Student: What chemical problem does this site on a bacterial SRPBCC family protein pose?

Tutor: A binder must cover helices rich in leucine, methionine and phenylalanine while accommodating nearby lysines and strands with many polar side chains. All structures and binding outcomes here are computed, not measured.

Student: The target is: MVTVNVRREIAAPVEDVFGTVADIDRFSAILPHSVKVEHLNGKKTGIGAKFRETRVMGKQENVNEFEITEYIENERVRMIADTNGTVWDTLFEVREEAGKTTIDVEMDARPHKLLPKLLNPLMKGLFRKGIEKDMDLLKEALETGNRDEVDEED

The starting minibinder is: SEEERENLRYAIEVYRSLLEKAQAALALKRERRRRLRESGESAAKAERQVRVLERAIRKLKAKLAALEAGEGGEDLPSFDSLLEAYFYIMRELQ

Computed backbone of the complex, before any changes:
């Protein structure tokens, strides 16, 4: 099992940060390659909500199913996915401080197939960098949105 | 383009890292297999681990060599992160 932790400060209200990461329709909109999101059990949010995301990357079509396993509005959301022979268990925690939102991401990579069991423990730095990039994209998207609100005066 | 060059660098970095780590893991599993055979214990698990790593290393070497020679880079998807590149490559290996 590999665990990585990433923290960022985002100049946006906690409701915007949480509302984006907890809502796959919104989160997928800032991620490239996501071509389809399907809600599998009629629940859009909250514990037990299940959704399927299809990504197309070159000639590969990757279908990943997610389940929300923890949910406290504007505080935390946890989701799991089983892909590439690994269960990816990601916890997002948010809190507002001094008009900004701190987001903490903890991801556990739990392999169940032979190749990822052999390689995942060695790739911790790569996993951390990947989450850092995703959080930087989130930060840019949300902070650009705040700038656009100010620019609307024109 | 600059974005295509950056994407290629991401992919090469992931392929190189995976290859290096797979080679190190292979050495450890080959040593484990040797010790088990010497002790008379079953080496079946270690043998399977060795075969899986050998196959992955062959694929990684072939792909990395092509990319470093300027071949196949245009077929790579656009990656936003090294993690996306890892997912793509792991699917190729499996």
């Amino acid at each position: 099992m590999v665990t990585v932790n990433v923290r960022r400060e985002i100049a946006a209200p906690v409701e915007d940060v949480f509302g984006t990461v907890a809502d796959i329709d919104r989160f997928s909109a800032i991620l490239p390659h996501s071509v389809k999101v399907e809600h599998l059990n009629g629940k859009k949010t909250g514990i037990g909500a299940k959704f399927r995301e299809t990504r197309v990357m070159g000639k590969q079509e990757n279908v990943n199913e997610f389940e929300i396993t923890e949910y406290i509005e504007n505080e935390r959301v946890r989701m799991i996915a089983d892909t590439n022979g690994t269960v990816w268990d990601t916890l997002f925690e948010v809190r507002e401080e001094a008009g900004k939102t701190t987001i903490d991401v903890e991801m556990d990579a739990r392999p169940h197939k032979l190749l990822p069991k052999l390689l995942n423990p060695l790739m911790k730095g790569l996993f951390r960098k990947g989450i850092e990039k995703d959080m930087d994209l989130l930060k840019e998207a949300l902070e650009t949105g705040n700038r656009d609100e100010v620019d609307e005066e024109d | 383009s600059e974005e295509e060059r950056e994407n290629l660098r991401y992919a090469i970095e992931v392929y190189r890292s995976l290859l290096e780590k797979a080679q190190a893991a292979l050495a450890l599993k080959r040593e484990r297999r040797r010790r088990l055979r010497e002790s008379g214990e079953s080496a079946a698990k270690a043998e399977r681990q060795v075969r899986v790593l050998e196959r992955a290393i062959r694929k990684l070497k072939a792909k990395l060599a092509a990319l470093e020679a300027g071949e196949g880079g245009e077929d790579l998807p656009s990656f936003d992160s090294l993690l996306e590149a890892y997912f793509y490559i792991m699917r190729e290996l499996q």

Each trial edits the template, the best binder so far. How would you classify S17D, Q49V and E84R together: enhancing, neutral or detrimental?

Tutor: Strongly detrimental to predicted affinity. The binder's S17 grazes target M123, Q49 rests on L118, and E84 forms a salt bridge with R55. The variant has no reliable pose. Arginine facing R55 may be repelled, but that edit isn't tested alone.

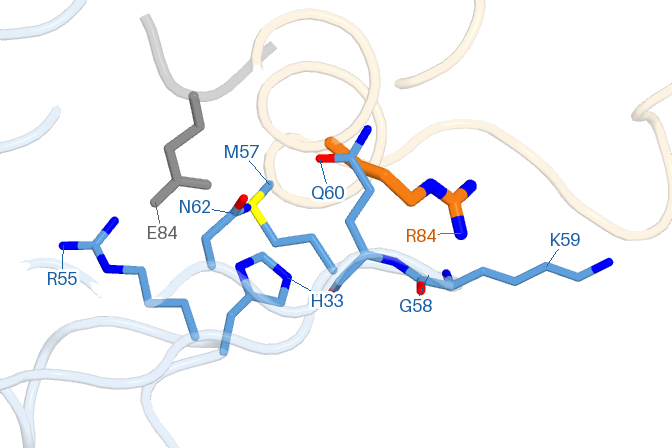
E84R laid onto the earlier pose near target R55 and Q60, with old side chains gray, new ones orange and target residues blue. Throughout, dashed lines are the polar contacts of just the one model drawn; the text follows the consensus of the predictions, so the two can differ.

Student: Could A56M, in the binder's second helix, tighten its hold?

Tutor: No, the predicted hold is looser. Alanine touches target L115 and methionine also reaches L119, but binder V52 loses L115 and the E84 salt bridge disappears. The extra bulk may unsettle this arrangement.

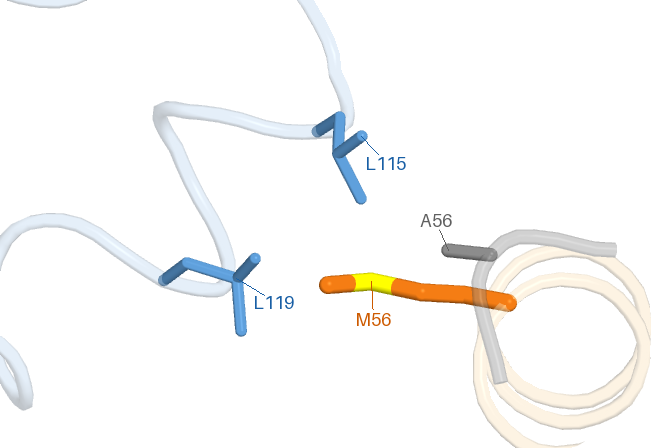
A56M beside target L115 and L119.

Student: True or false: the variant with S81Q and M90I binds less tightly than the template.

Tutor: True, much less tightly in the prediction. Binder loop residue 81 gives up target K133, while I90 keeps methionine's partners, L115, P116 and L119, and adds N84. The pose shifts, taking binder L18 and K21 off M123.

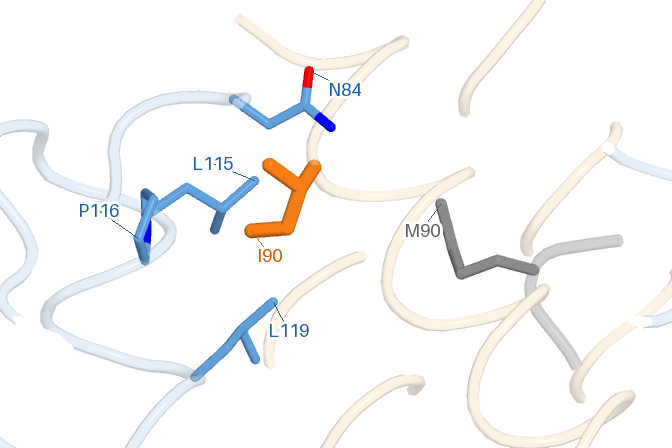
M90I near target N84, L115, P116 and L119, with the old binder laid onto the new pose.

Student: How does S81L classify?

Tutor: As strongly detrimental to modelled binding. Serine sits against target K133, whereas leucine only brushes G58, and the binder again shifts. Both larger replacements lose K133, suggesting that this loop position suits a small residue.

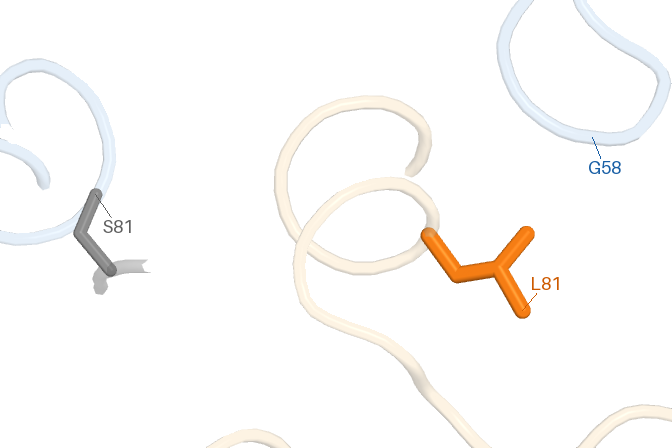
S81L near target G58, with the old binder laid onto the new pose.

Student: Could R91M, in the third helix, give a tighter hold?

Tutor: No, the predicted hold stays similar. Arginine hydrogen-bonds to target N62 and the E61 backbone, while methionine lies against N84. Those exposed bonds may be worth little, or new contacts by binder L18 and L83 may compensate.

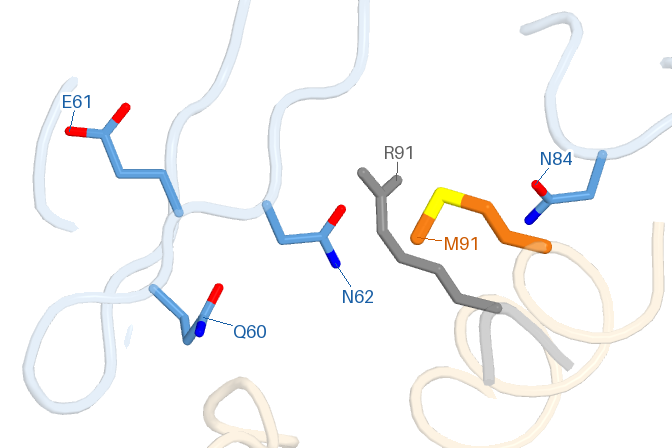
R91M among target Q60, E61, N62 and N84.

Student: True or false: K21L with Y88R weakens binding.

Tutor: True, and the predicted loss is large. In the template, binder K21 lies across target L122 and M123, and Y88 meets Q60 through packing and a backbone hydrogen bond. The variant yields no trustworthy pose, so the cause is unclear.

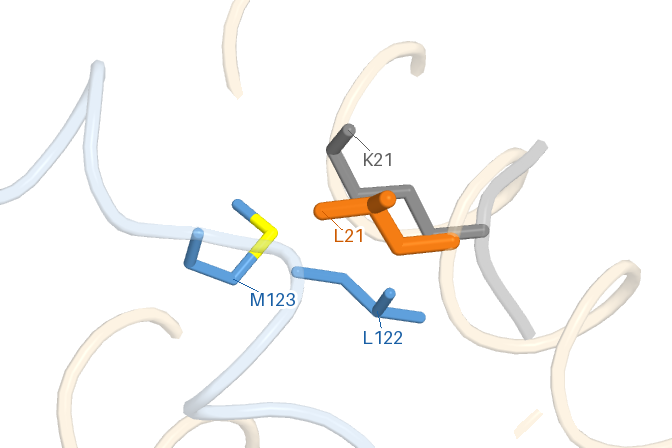
K21L laid onto the earlier pose near target L122 and M123.

Student: Is K29E, in the first helix, enhancing, neutral or detrimental?

Tutor: Detrimental, by prediction. Both side chains only skim target L118, so the contacts don't explain it.

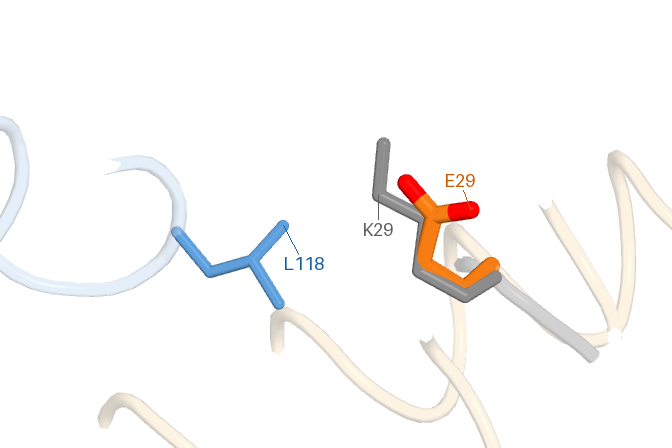
K29E near target L118.

Student: Could K45E, E84F and M90Q tighten the hold?

Tutor: Yes, the predicted hold is tighter, and this becomes the template. The pose shifts, and binder F84 trades glutamate's salt bridge for packing across target R55, V56, M57, Q60 and N62. Q90 keeps L115 and P116, exchanging L119 for N84, while position 45 still has no lasting partner. A ring plausibly suits that broad strand surface, though the edits share the credit.

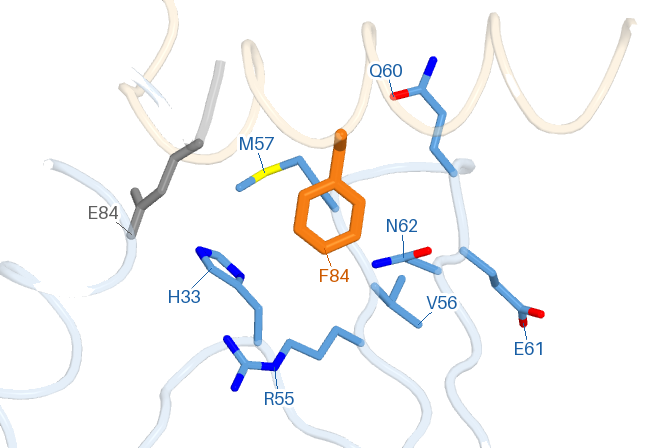
E84F near target R55, V56, M57, Q60 and N62, with the old binder laid onto the new pose.

Student: True or false: adding Q49E and S78E makes binding less tight.

Tutor: False; predicted binding is tighter, and both are carried forward. Binder residue 49 moves from target L114 to L118 and forms a salt bridge with K117, as E45 now does in the shifted pose. E78 packs against M57, which serine only grazed. Charge pairing probably helps, but neither edit is isolated.

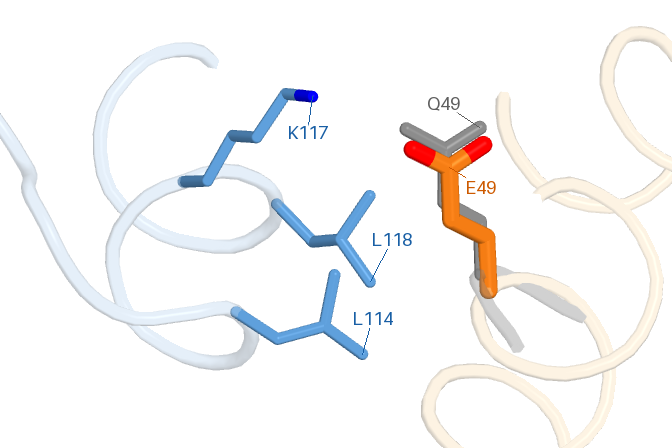
Q49E near target L114, K117 and L118, with the old binder laid onto the new pose.

Student: How would you classify F87L?

Tutor: Detrimental to computed affinity. The binder's phenylalanine touches target T83, N84 and W88. Leucine adds N62 but loses W88, so aromatic contact may be useful here.

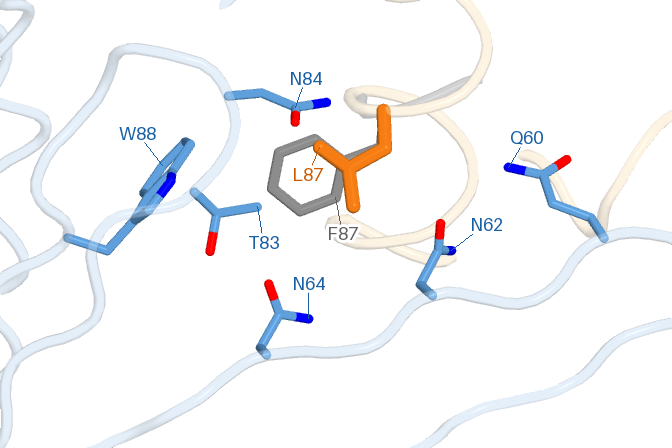
F87L near target N62, T83, N84 and W88.

Student: Could V52D strengthen the hold?

Tutor: No, the predicted hold is far looser. Valine in the binder's second helix nestles among target L114, L115 and L118. Aspartate hardly reaches these leucines, and both salt bridges to K117 vanish. A carboxylate probably sheds too much water there for no return.

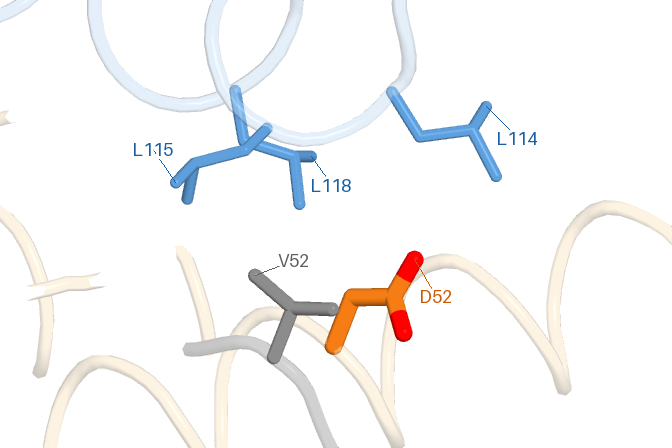
V52D beside target L114, L115 and L118.

Student: True or false: the L82A variant binds less tightly.

Tutor: False; predicted binding is roughly equal, so the template stands. This binder loop residue swaps target G130 for L126, suggesting that leucine's bulk is dispensable.

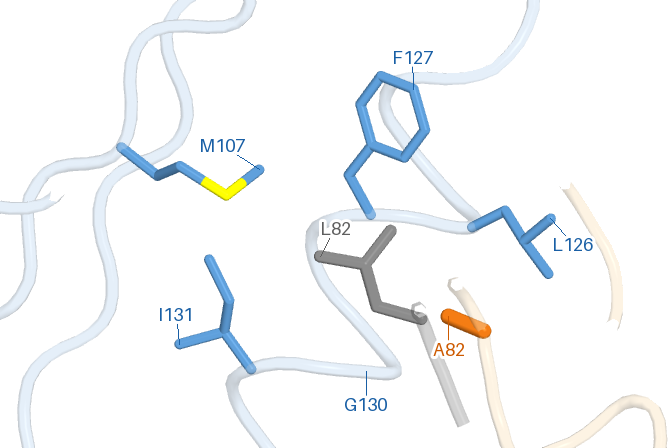
L82A near target L126 and G130.

Student: Where would you place F79L with D80Y?

Tutor: Strongly detrimental in the prediction. Binder F79 has no persistent target partner, D80 just grazes K133, and the variant has no dependable pose. The loop's shape may matter, but these sparse contacts don't explain the loss.

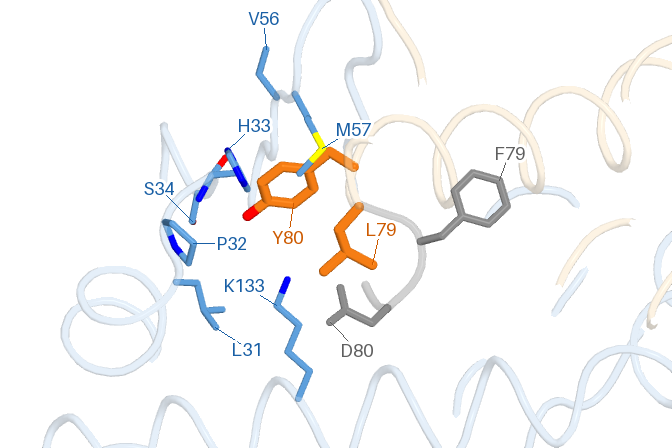
D80Y and F79L laid onto the earlier pose near target H33, M57 and K133.

Student: Could R48W, E49L and F87Q improve the hold?

Tutor: No, the modelled hold stays similar, and they aren't kept. Binder W48 settles on target L114, which arginine only brushed. L49 loses K117 and L118, while Q87 gives up T83 and W88 but hydrogen-bonds to Q60 and N62. Gains may offset losses, so neither the ring nor the salt bridge looks indispensable.

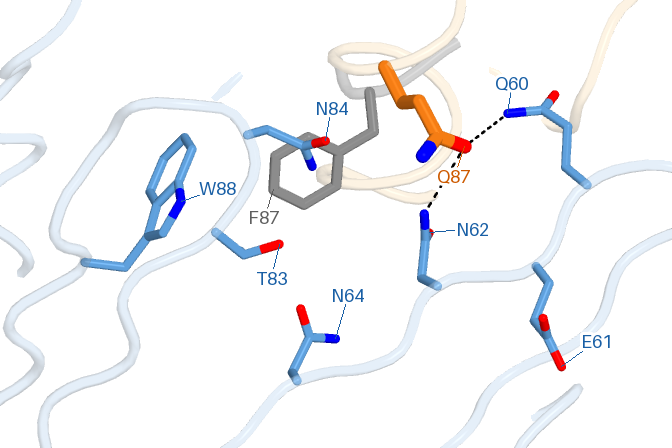
F87Q near target Q60, N62, N84 and W88.

Student: True or false: A56M on the present template weakens binding.

Tutor: False; predicted binding is tighter, making this the template. Here alanine has no steady partner, and methionine reaches target L119. Binder E78 and S81 also gain hydrogen bonds to H33 and K133. The same edit hurt earlier, so the changed pose may now leave room for it.

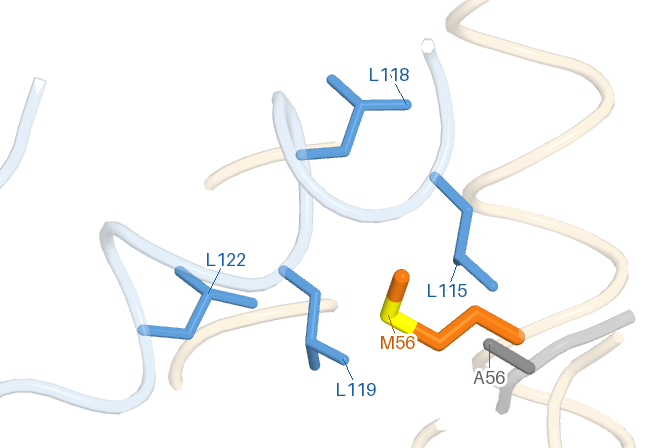
A56M near target L115, L118, L119 and L122.

Student: How do L83Y, Y86M and I89W classify?

Tutor: As strongly detrimental to predicted affinity. Binder residue 83 leaves target W88 and F127 for R55. Y86 hydrogen-bonds to N120 and touches W88, L119, M123 and F127, but methionine keeps only W88. W89 packs against M123 and L126, improving on isoleucine's glancing contact, yet apparently cannot compensate.

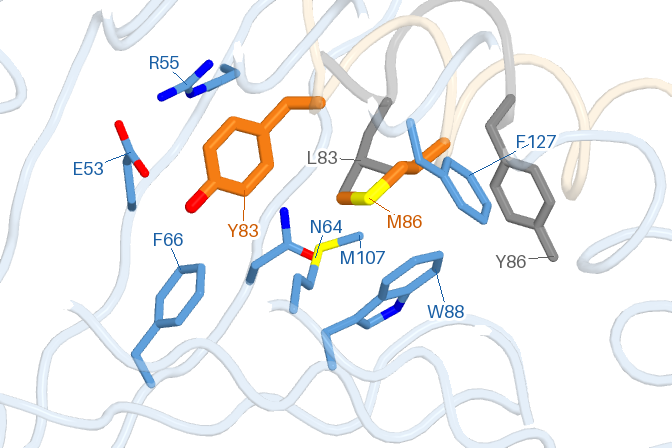
Y86M and L83Y near target R55, W88 and F127.

Student: Could Y10L, E49Q and F84D give a tighter hold?

Tutor: No, a far looser one is predicted. Binder residue 10 loses target K129, and Q49 keeps L118 without the K117 salt bridge. D84 pairs with R55 and touches M57, but loses the ring's contacts with H33, V56, Q60 and N62. That fits a preference for broad packing at 84, without isolating it.

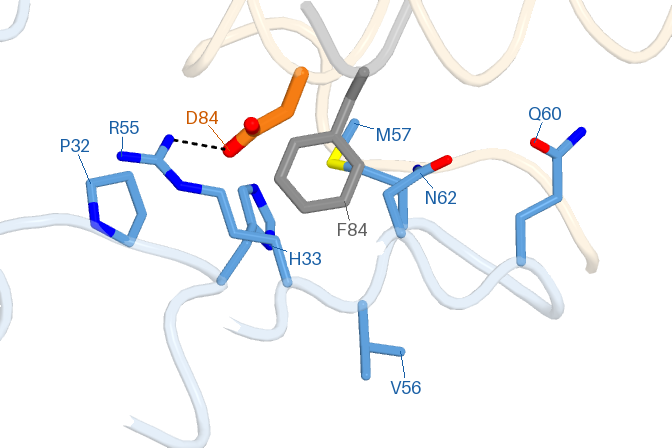
F84D near target H33, R55, V56, M57, Q60 and N62.

Student: Which design is best overall?

Tutor: The one carrying K45E, Q49E, A56M, S78E, E84F and M90Q, with a confidently modelled interface and far better predicted binding than the start: SEEERENLRYAIEVYRSLLEKAQAALALKRERRRRLRESGESAAEAEREVRVLERMIRKLKAKLAALEAGEGGEDLPEFDSLLFAYFYIQRELQ

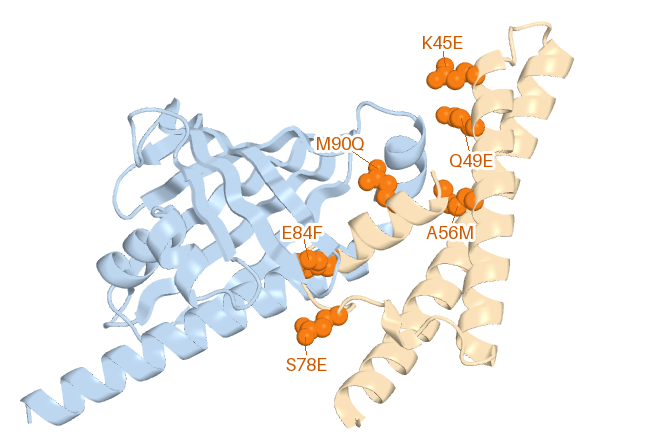
The final complex, with the target pale blue, the binder pale orange and side chains that differ from the start as orange spheres.

Student: So what does this target want from a binder?

Tutor: The predictions favor nonpolar side chains on the target's helical face: binder L18, V52 and L53 against L114, L118, L119, L122 and M123, plus M56 when the pose accommodates it. They favor L83, Y86 and F87 around target W88 and F127, and F84 across the strands, although the evidence for 83, 84 and 86 comes from combined edits.

At the edges, they favor acidic binder residues, E45 and E49 near target K117 and E78 and D80 near K133, with a small serine at 81. Binder positions 82 and 91 appear more tolerant. They disfavor aspartate at 52, bulk at 81, leucine alone at 87, and combinations that put a charge at 84 or strip the ring from 86.